# Substitutions in a minibinder against a Borreliaceae integrase family protein

The target is an integrase family protein from Borreliaceae, possibly a single domain of it: MKSTKKPTNKYQHKLIVLISTLNYMNLNLEQYTQSDILYYFNNNMKRNGQKPVKLKTLQSYLYKLKKEFKITINYHRHLGVNMGTEIYYELKYPKKECYSIINKLFRDKKANRHKNRVNEYLKKNL

The starting design is a minibinder of 84 residues: MTEEERRERAREEARAKLAEFIEAFRVGSGGARAAEAFFEEAMREAERHPRRRPGGSRPVPDEAFVLQQFDVYLDALALREEER

In silico complex, binder last:
Amino acid sequence: MKSTKKPTNKYQHKLIVLISTLNYMNLNLEQYTQSDILYYFNNNMKRNGQKPVKLKTLQSYLYKLKKEFKITINYHRHLGVNMGTEIYYELKYPKKECYSIINKLFRDKKANRHKNRVNEYLKKNL
Amino acid sequence: MTEEERRERAREEARAKLAEFIEAFRVGSGGARAAEAFFEEAMREAERHPRRRPGGSRPVPDEAFVLQQFDVYLDALALREEER
Repeated sequence: MKSTKKPTNKYQHKLIVLISTLNYMNLNLEQYTQSDILYYFNNNMKRNGQKPVKLKTLQSYLYKLKKEFKITINYHRHLGVNMGTEIYYELKYPKKECYSIINKLFRDKKANRHKNRVNEYLKKNL
Repeated sequence: MTEEERRERAREEARAKLAEFIEAFRVGSGGARAAEAFFEEAMREAERHPRRRPGGSRPVPDEAFVLQQFDVYLDALALREEER
């Protein structure tokens, strides 16, 4: 192996990119759609050397931020009379705290996988 | 505030972020230069690619957007340093 760099967890990094994107949009835009989130997210992804995602994939990440990581609150805003509503994603914590939550969870998952592999080895060889 | 003044403030903020990062993680001169290059290239791209028209409801990428991208870059570096 000629590589001297550790691989970055792409999924973990994508969640960090999404949090950063939402923080930017919430501070700087009066209104936005999921299509706008996708536009800015993919711009950030390209800058960070990752391939763009499709809307369905972005929606999955947004769902996980709320349900799995519990770092967003979703709310609906009307776009105008008879124009329907759009879902907005507010961060529950300051940006850097959101990063720490994500990064800690991935560190914990890595540690648990290692622990489980050791336990399975011991179980087979004792 | 002029556009030049906004860009200079963003550079000052990026320098402060990088200095804090270098202190925290003992980053070498090569890593520092790479981070500076990332920030400056992002600033140049923001200057070259204004917001699309027509239907341009999206804001033009600005200095706040670039600083957000720099935060993400530094977070990725911090993860690598913690795994050492």

The site is largely helical. The binder's third helix lies along target residues H13, V17, S20, Y24, Y40, N43, N44 and K95, and its second helix meets the target's R47. All structures and binding effects described here are computed, not measured. Each variant is built on the best design so far, the incumbent, and compared with it.

## E41->V/R58->K

Binder E41, in the second helix, grazes target R47, while the loop residue R58 has no steady contact. In predicted binding, the variant is severely impaired. No reliable pose emerges. Removing an acid near R47 may contribute, but such sparse contacts hardly explain so large a loss.

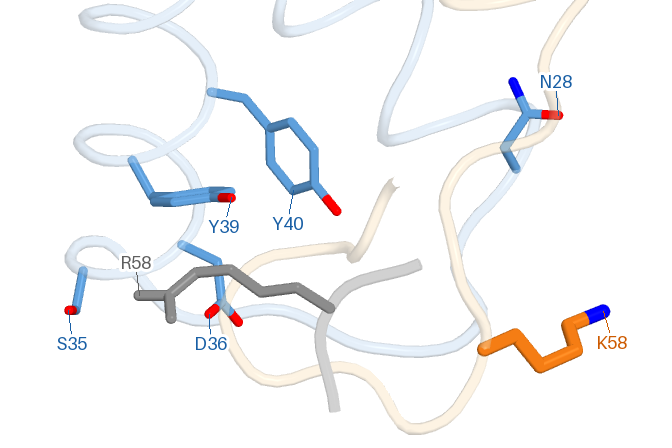
R58->K, laid onto the earlier design's pose near target D36, Y39 and Y40, with the old side chain gray, the new one orange and target residues blue. Each close-up shows one of several predicted models, with close polar atoms joined by dashes; only those that persist from model to model count as bonds in the text.

## A64->G/D71->Y

In the third helix, A64 rests on target Y24 and D71 forms a salt bridge with target K95. Predicted binding goes down sharply, and the model cannot place the binder with confidence. Glycine may loosen the helix, and tyrosine cannot supply the charge that paired with the lysine.

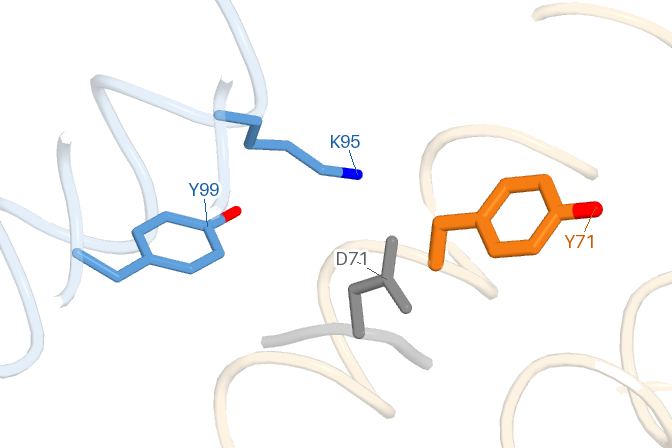
D71->Y beside target K95 and Y99.

## F65->S/E83->G

Binder F65 lies against target Y24, Y40, N43 and N44, whereas E83, near the C-terminus, only brushes target K110. The computed consequence for complex formation is a large loss, with no dependable pose. The missing ring is the likelier cause, since serine cannot cover this partly aromatic surface.

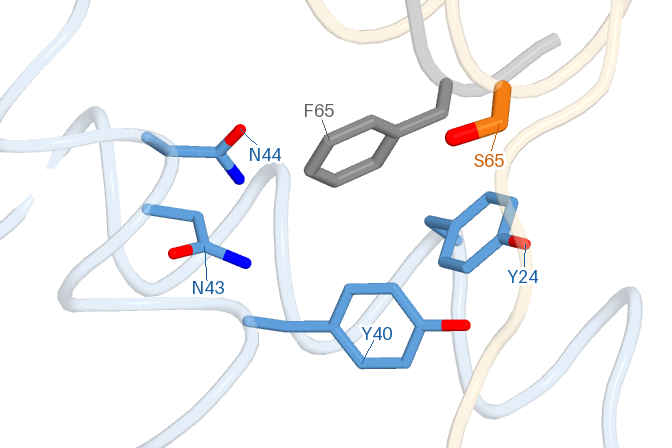
F65->S among target Y24, Y40, N43 and N44.

## A76->L/L79->V

Both positions lie late in the third helix, A76 against target H13 and L79 just reaching target Q12 and N103. The variant is a keeper, predicted to bind better, and both substitutions carry forward.

L76 keeps H13 and extends to target I16 and N48, while V79 touches the target only lightly. Binder Q68 also gains a hydrogen bond to the backbone of target S20. Leucine probably fills space that alanine leaves empty, although the two substitutions are not tested separately.

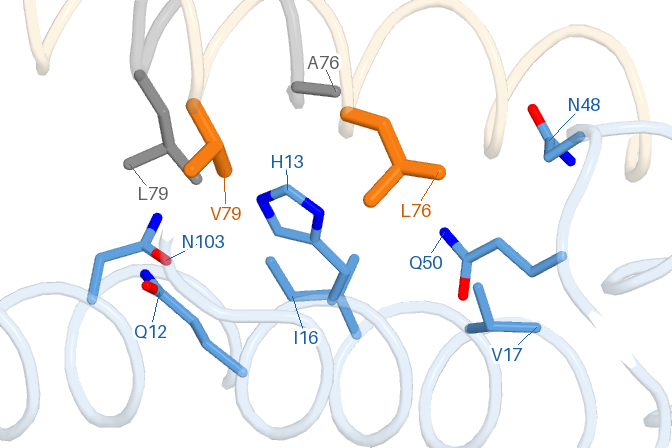
A76->L/L79->V with target Q12, H13, I16, V17 and N48.

## A42->S/Q68->I/Y73->K

Binder Q68 hydrogen-bonds to target S20 and N44 and leans on Y24. A42 and Y73 make glancing contact with target R47 and N48, respectively. With these substitutions, the complex is predicted to form far less readily, and no convincing pose remains. Isoleucine has no side-chain hydrogen bonds to offer, and the new lysine may be repelled by R47.

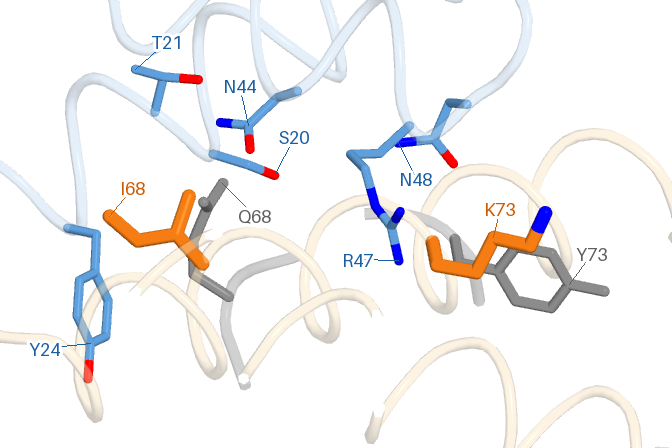
Q68->I/Y73->K near target S20, Y24, N44, R47 and N48.

## V72->H/V79->L

Binder V72, midway along the third helix, lightly touches target V17, S20 and N48, and V79 skims target Q12, H13, I16 and N103. In predicted binding, the incumbent has a large advantage, and the variant's placement is uncertain. Leucine at 79 is compatible with a pose in the starting design, so suspicion falls on histidine, which is bulkier and more polar than valine.

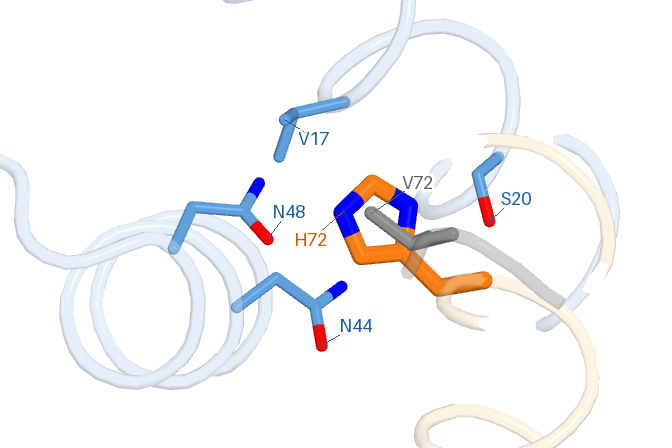
V72->H facing target V17, S20, N44 and N48.

## E41->P/V60->E

Binder E41 has only its slight contact with target R47, and the loop residue V60 grazes target Y40. Modelled binding is greatly impaired, with no trustworthy pose. Proline may disrupt the second helix, and glutamate puts a charge beside an aromatic ring, so either could be responsible.

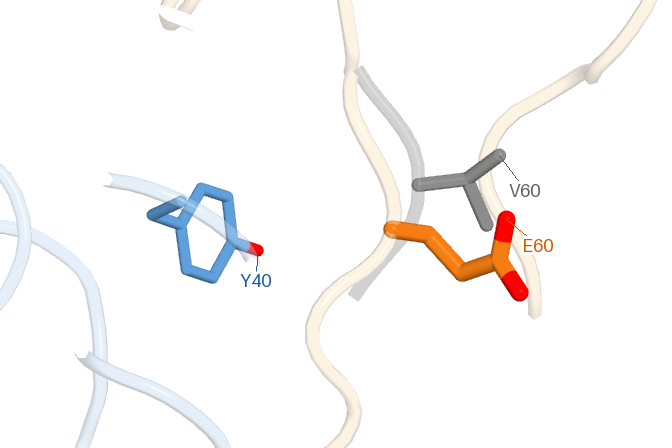
V60->E next to target Y40.

## V72->T/L76->M

Binder V72 lies at the edge of target V17, S20 and N48, and one helical turn later L76 presses on target H13, I16 and N48. Predicted binding goes down steeply, and the binder finds no settled position. Both substitutions are conservative, but threonine adds a hydroxyl and methionine trades a branched side chain for a flexible one. This stretch appears sensitive to polarity, shape or both.

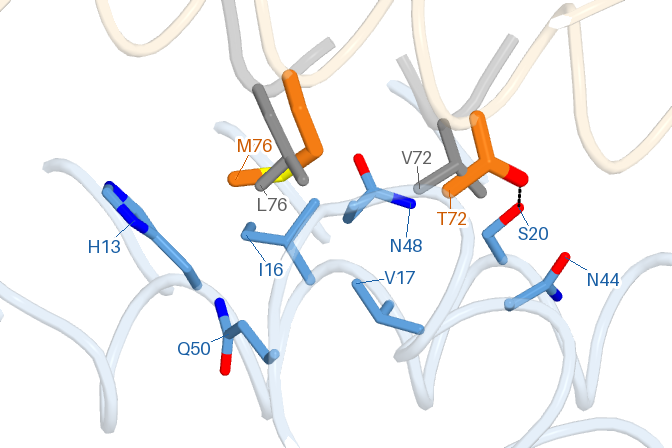
V72->T/L76->M against target H13, I16, V17, S20 and N48.

## F65->R/D71->S

Binder F65 covers target Y24, Y40, N43 and N44, and D71 pairs with target K95. The predicted consequence for the complex is a large loss.

A pose survives, but R65 only skims Y24, Y40 and N43, and S71 holds K95 by a hydrogen bond in place of the salt bridge. Binder Q69 loses its hydrogen bond to N43, and new packing of V72 and L76 on target V17 does not compensate. Arginine, like serine, seems a poor replacement for the phenyl ring.

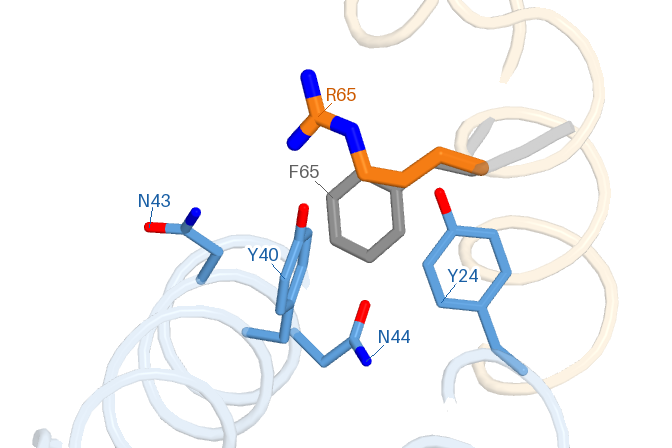
F65->R among target Y24, Y40, N43 and N44.

## Q68->W/Q69->E

Binder Q68 hydrogen-bonds to target S20 and N44 and contacts Y24. Its neighbor Q69 hydrogen-bonds to target N43 and lies along R47. This variant is a keeper, predicted to bind far better, and becomes the incumbent.

W68 retains a hydrogen bond to S20 while spreading over target S20, T21, Y24 and Y40. The indole probably suits this site because it combines a broad ring with an NH donor. E69 preserves the glutamine's contacts and brings a negative charge near R47. Binder V72 now packs on N44 and L76 on V17, while F65 releases N44 and the salt bridge from D71 to target K95 disappears, evidently an affordable loss.

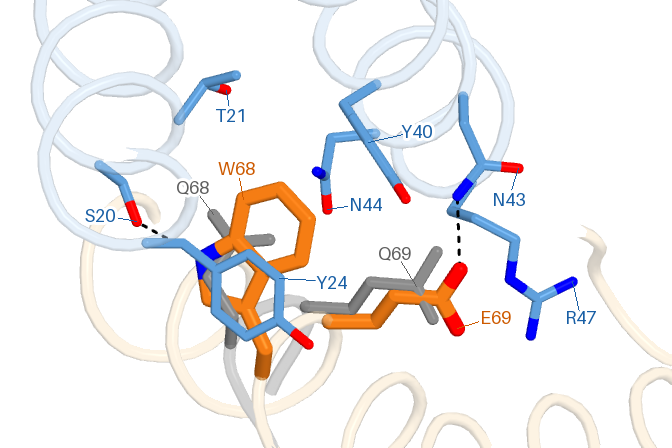
Q68->W/Q69->E with target S20, T21, Y24, Y40, N43 and R47.

## V72->S/L76->Q

Binder V72 sits against target N44, and L76 against target H13, I16, V17 and N48. Upon substitution, the modelled complex forms much less readily and has no reliable geometry. Polar side chains here would presumably shed water without finding good partners on I16 and V17.

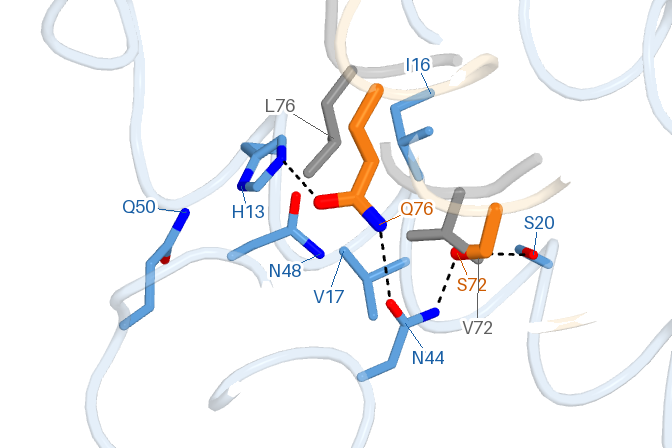
V72->S/L76->Q near target H13, I16, V17, N44 and N48.

## G28->D/G31->A/R84->Q

None of these binder residues touches the target steadily: G28 is in a loop, G31 in the second helix and R84 at the C-terminus. In predicted binding, the advantage goes to the incumbent. Q84 brushes target K5, and binder R52 gains packing and a backbone hydrogen bond with target Y39. These contacts do not explain the decline, which may reflect the loss of glycine's conformational freedom.

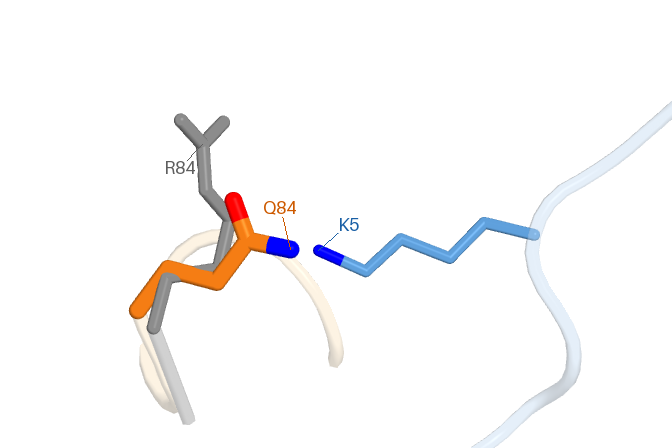
R84->Q beside target K5.

## P54->Y/E69->I/L76->R

The binder's loop residue P54 rests on target D36 and Y40. E69 engages target N43 and R47, and L76 occupies the patch around target I16 and V17. The variant's predicted binding is badly impaired, leaving no credible pose. Each substitution could hurt, since the loop loses a rigid residue, N43 loses a hydrogen-bond partner, and a charge lands on a largely nonpolar patch.

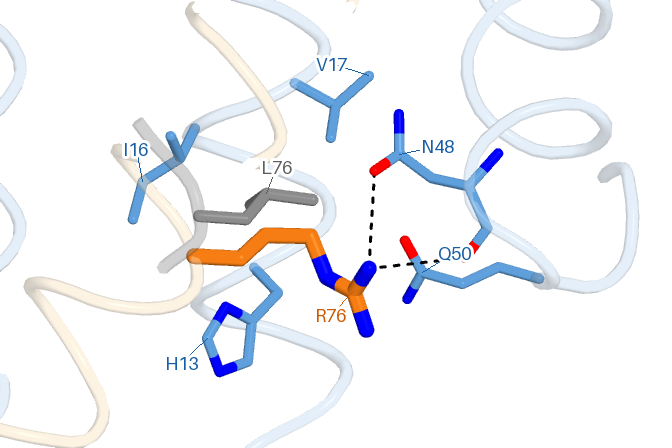
L76->R facing target H13, I16, V17 and N48.

## G31->A/E82->Y/E83->N

Binder G31 has no steady target contact. At the end of the third helix, E82 just reaches target N103 and R107, and E83 hydrogen-bonds to target N9. Predicted binding goes up, and all three substitutions carry forward.

Y82 packs against N103 and R107, with a backbone hydrogen bond to the latter, and N83 bonds to target Q12. Binder P54 gains a backbone hydrogen bond to target Y40, and V79 settles on target I16. The tyrosine ring plausibly gives the arginine a broad surface to lie on. A31 makes no steady contact and also appears in a losing variant, so its contribution is unclear.

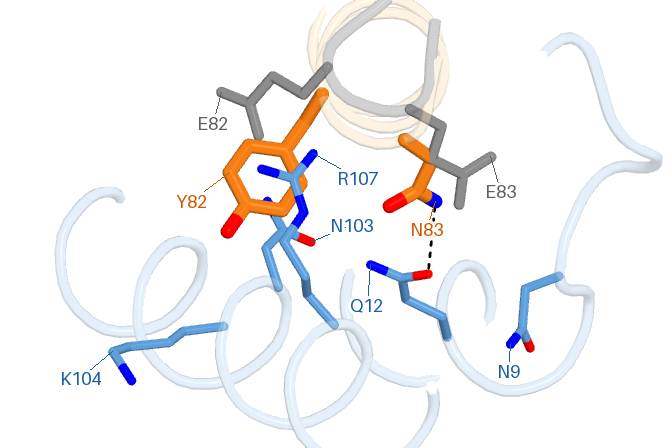
E82->Y/E83->N with target N9, Q12, N103 and R107.

## F38->L/P54->A/R80->Y

Binder F38, in the second helix, lies against target R47. P54 contacts target Y39 and Y40, and R80, in the third helix, rests on target H13. The computed consequence is a large loss of binding, with the pose unresolved. Leucine cannot stack on arginine as an aromatic ring can, and alanine may slacken the loop, but the blame cannot be apportioned.

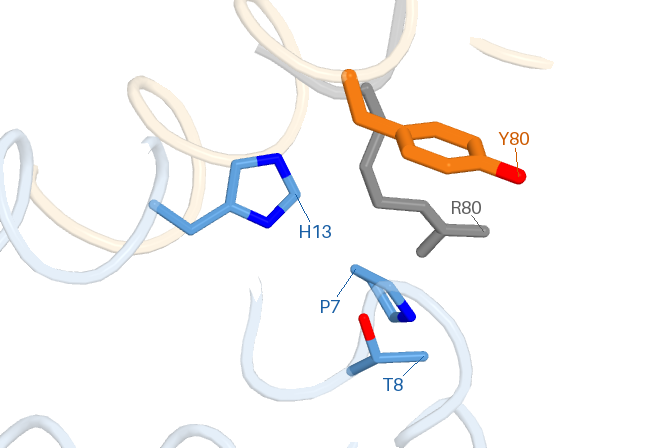
R80->Y near target P7, T8 and H13.

## A16->E/A64->R

Neither binder A16, in the first helix, nor A64, in the third, has a steady target contact in the incumbent. The prediction is essentially no gain and no loss, so the incumbent stays. Neither new side chain engages the target, which probably explains the tolerance. The binder's loop loses contacts from R53 and P54 to target Y40 and from S57 to target E30, apparently at little cost.

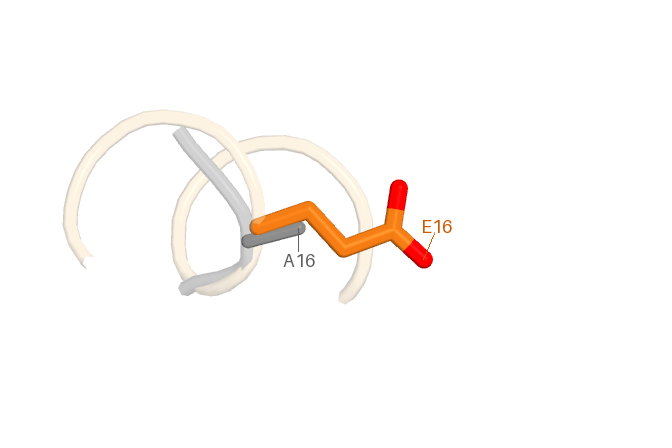
A16->E, with no target residue close enough to be drawn.

## R53->V/E69->Q/L76->V

The binder's loop residue R53 lies on target Y40. E69 hydrogen-bonds to target N43 and now forms a salt bridge with R47, while L76 spans target H13, I16, V17 and N48. With these substitutions, the complex is predicted to form far less readily.

V53 loses steady contact, Q69 keeps the hydrogen bond but not the salt bridge, and V76 no longer reaches I16 or V17. Binder P54, V79 and Y82 also lose contacts. Valine seems too short for position 76, though it is only one of three possible causes.

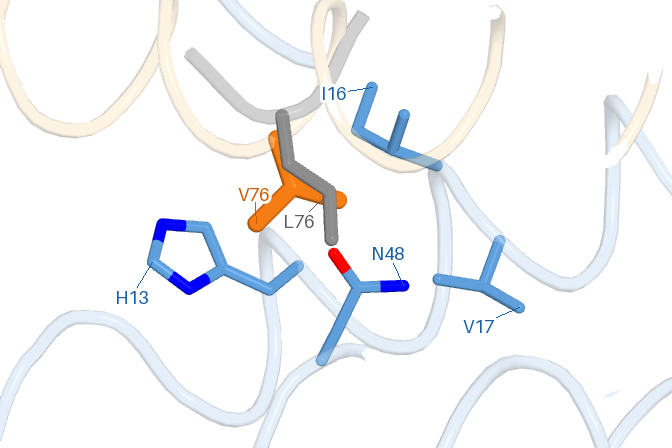
L76->V opposite target H13, I16, V17 and N48.

## A24->E/A42->L

Binder A24, in the first helix, has no steady target contact, and A42, in the second, grazes target R47. Predicted binding is roughly a tie, and the incumbent is retained. E24 stays clear of the target while L42 packs on R47. Binder F38 and E69 already attend that arginine, so further cover may add little.

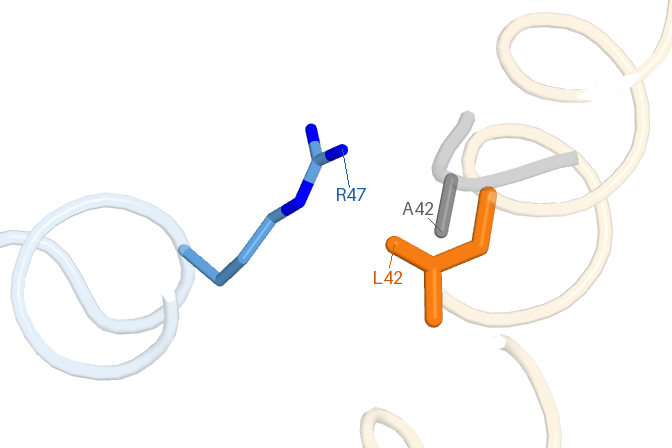
A42->L beside target R47.

## W68->Q/E69->Q

Binder W68 hydrogen-bonds to target S20 and packs across S20, T21, Y24, Y40 and N44, while E69 engages target N43 and R47. With both starting glutamines restored, predicted binding is severely impaired.

Q68 hydrogen-bonds to S20 and N44 but gives up packing on T21, Y40 and N44, and Q69 lacks the salt bridge. The binder's loop loses contacts with target Y39 and Y40. New interactions elsewhere, including the recovered salt bridge from D71 to target K95, do not make up the difference. The reversal supports the value of W68 and E69 as a pair without separating their roles.

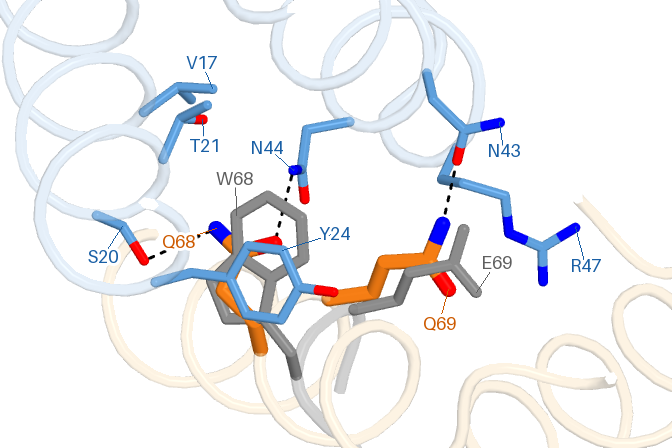
W68->Q/E69->Q with target S20, T21, Y24, N43, N44 and R47.

## The resulting design

The best design carries G31->A/Q68->W/Q69->E/A76->L/L79->V/E82->Y/E83->N. It has a confidently modelled interface and is predicted to bind far better than the starting design.

Its sequence is: MTEEERRERAREEARAKLAEFIEAFRVGSGAARAAEAFFEEAMREAERHPRRRPGGSRPVPDEAFVLWEFDVYLDLLAVREYNR

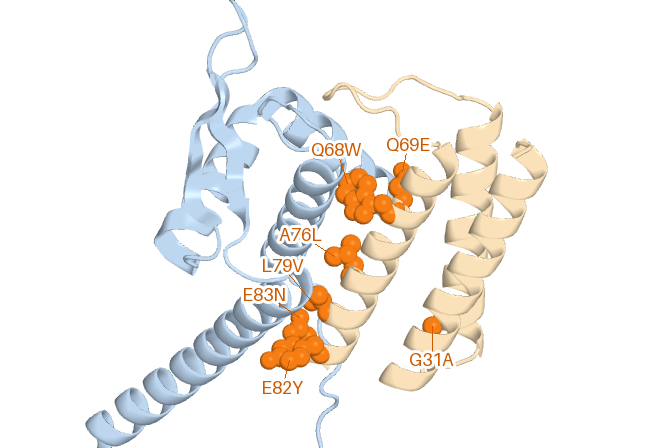
The whole final complex, with the target pale blue, the binder pale orange and side chains that differ from the start as orange spheres.

## What the target wants from a binder

The predictions favor a helix that presents aromatic rings to target Y24 and Y40: phenylalanine at binder position 65, and tryptophan at 68, where it also hydrogen-bonds to target S20. Next to them, glutamate at 69 serves target N43 and R47, with binder F38 also covering the arginine.

Further along, the patch around target H13, I16 and V17 favors closely fitted aliphatic residues, with valine at 72, leucine at 76 and valine at 79. At the helix end, tyrosine at 82 suits target N103 and R107, and asparagine at 83 suits target Q12. Binder D75 pairs with target K95 and Y99 and the loop around P54 rests on target Y39 and Y40, although D75 is untested and some loop contacts appear dispensable.

The predictions argue against removing the rings at 65 and 68, putting polar side chains at 72 or 76, shortening 76, or dropping the charge at 69. Extra contact alone, as with leucine at 42, brings no evident predicted gain. Because every variant combines substitutions, these preferences are inferences, firmest where several variants agree.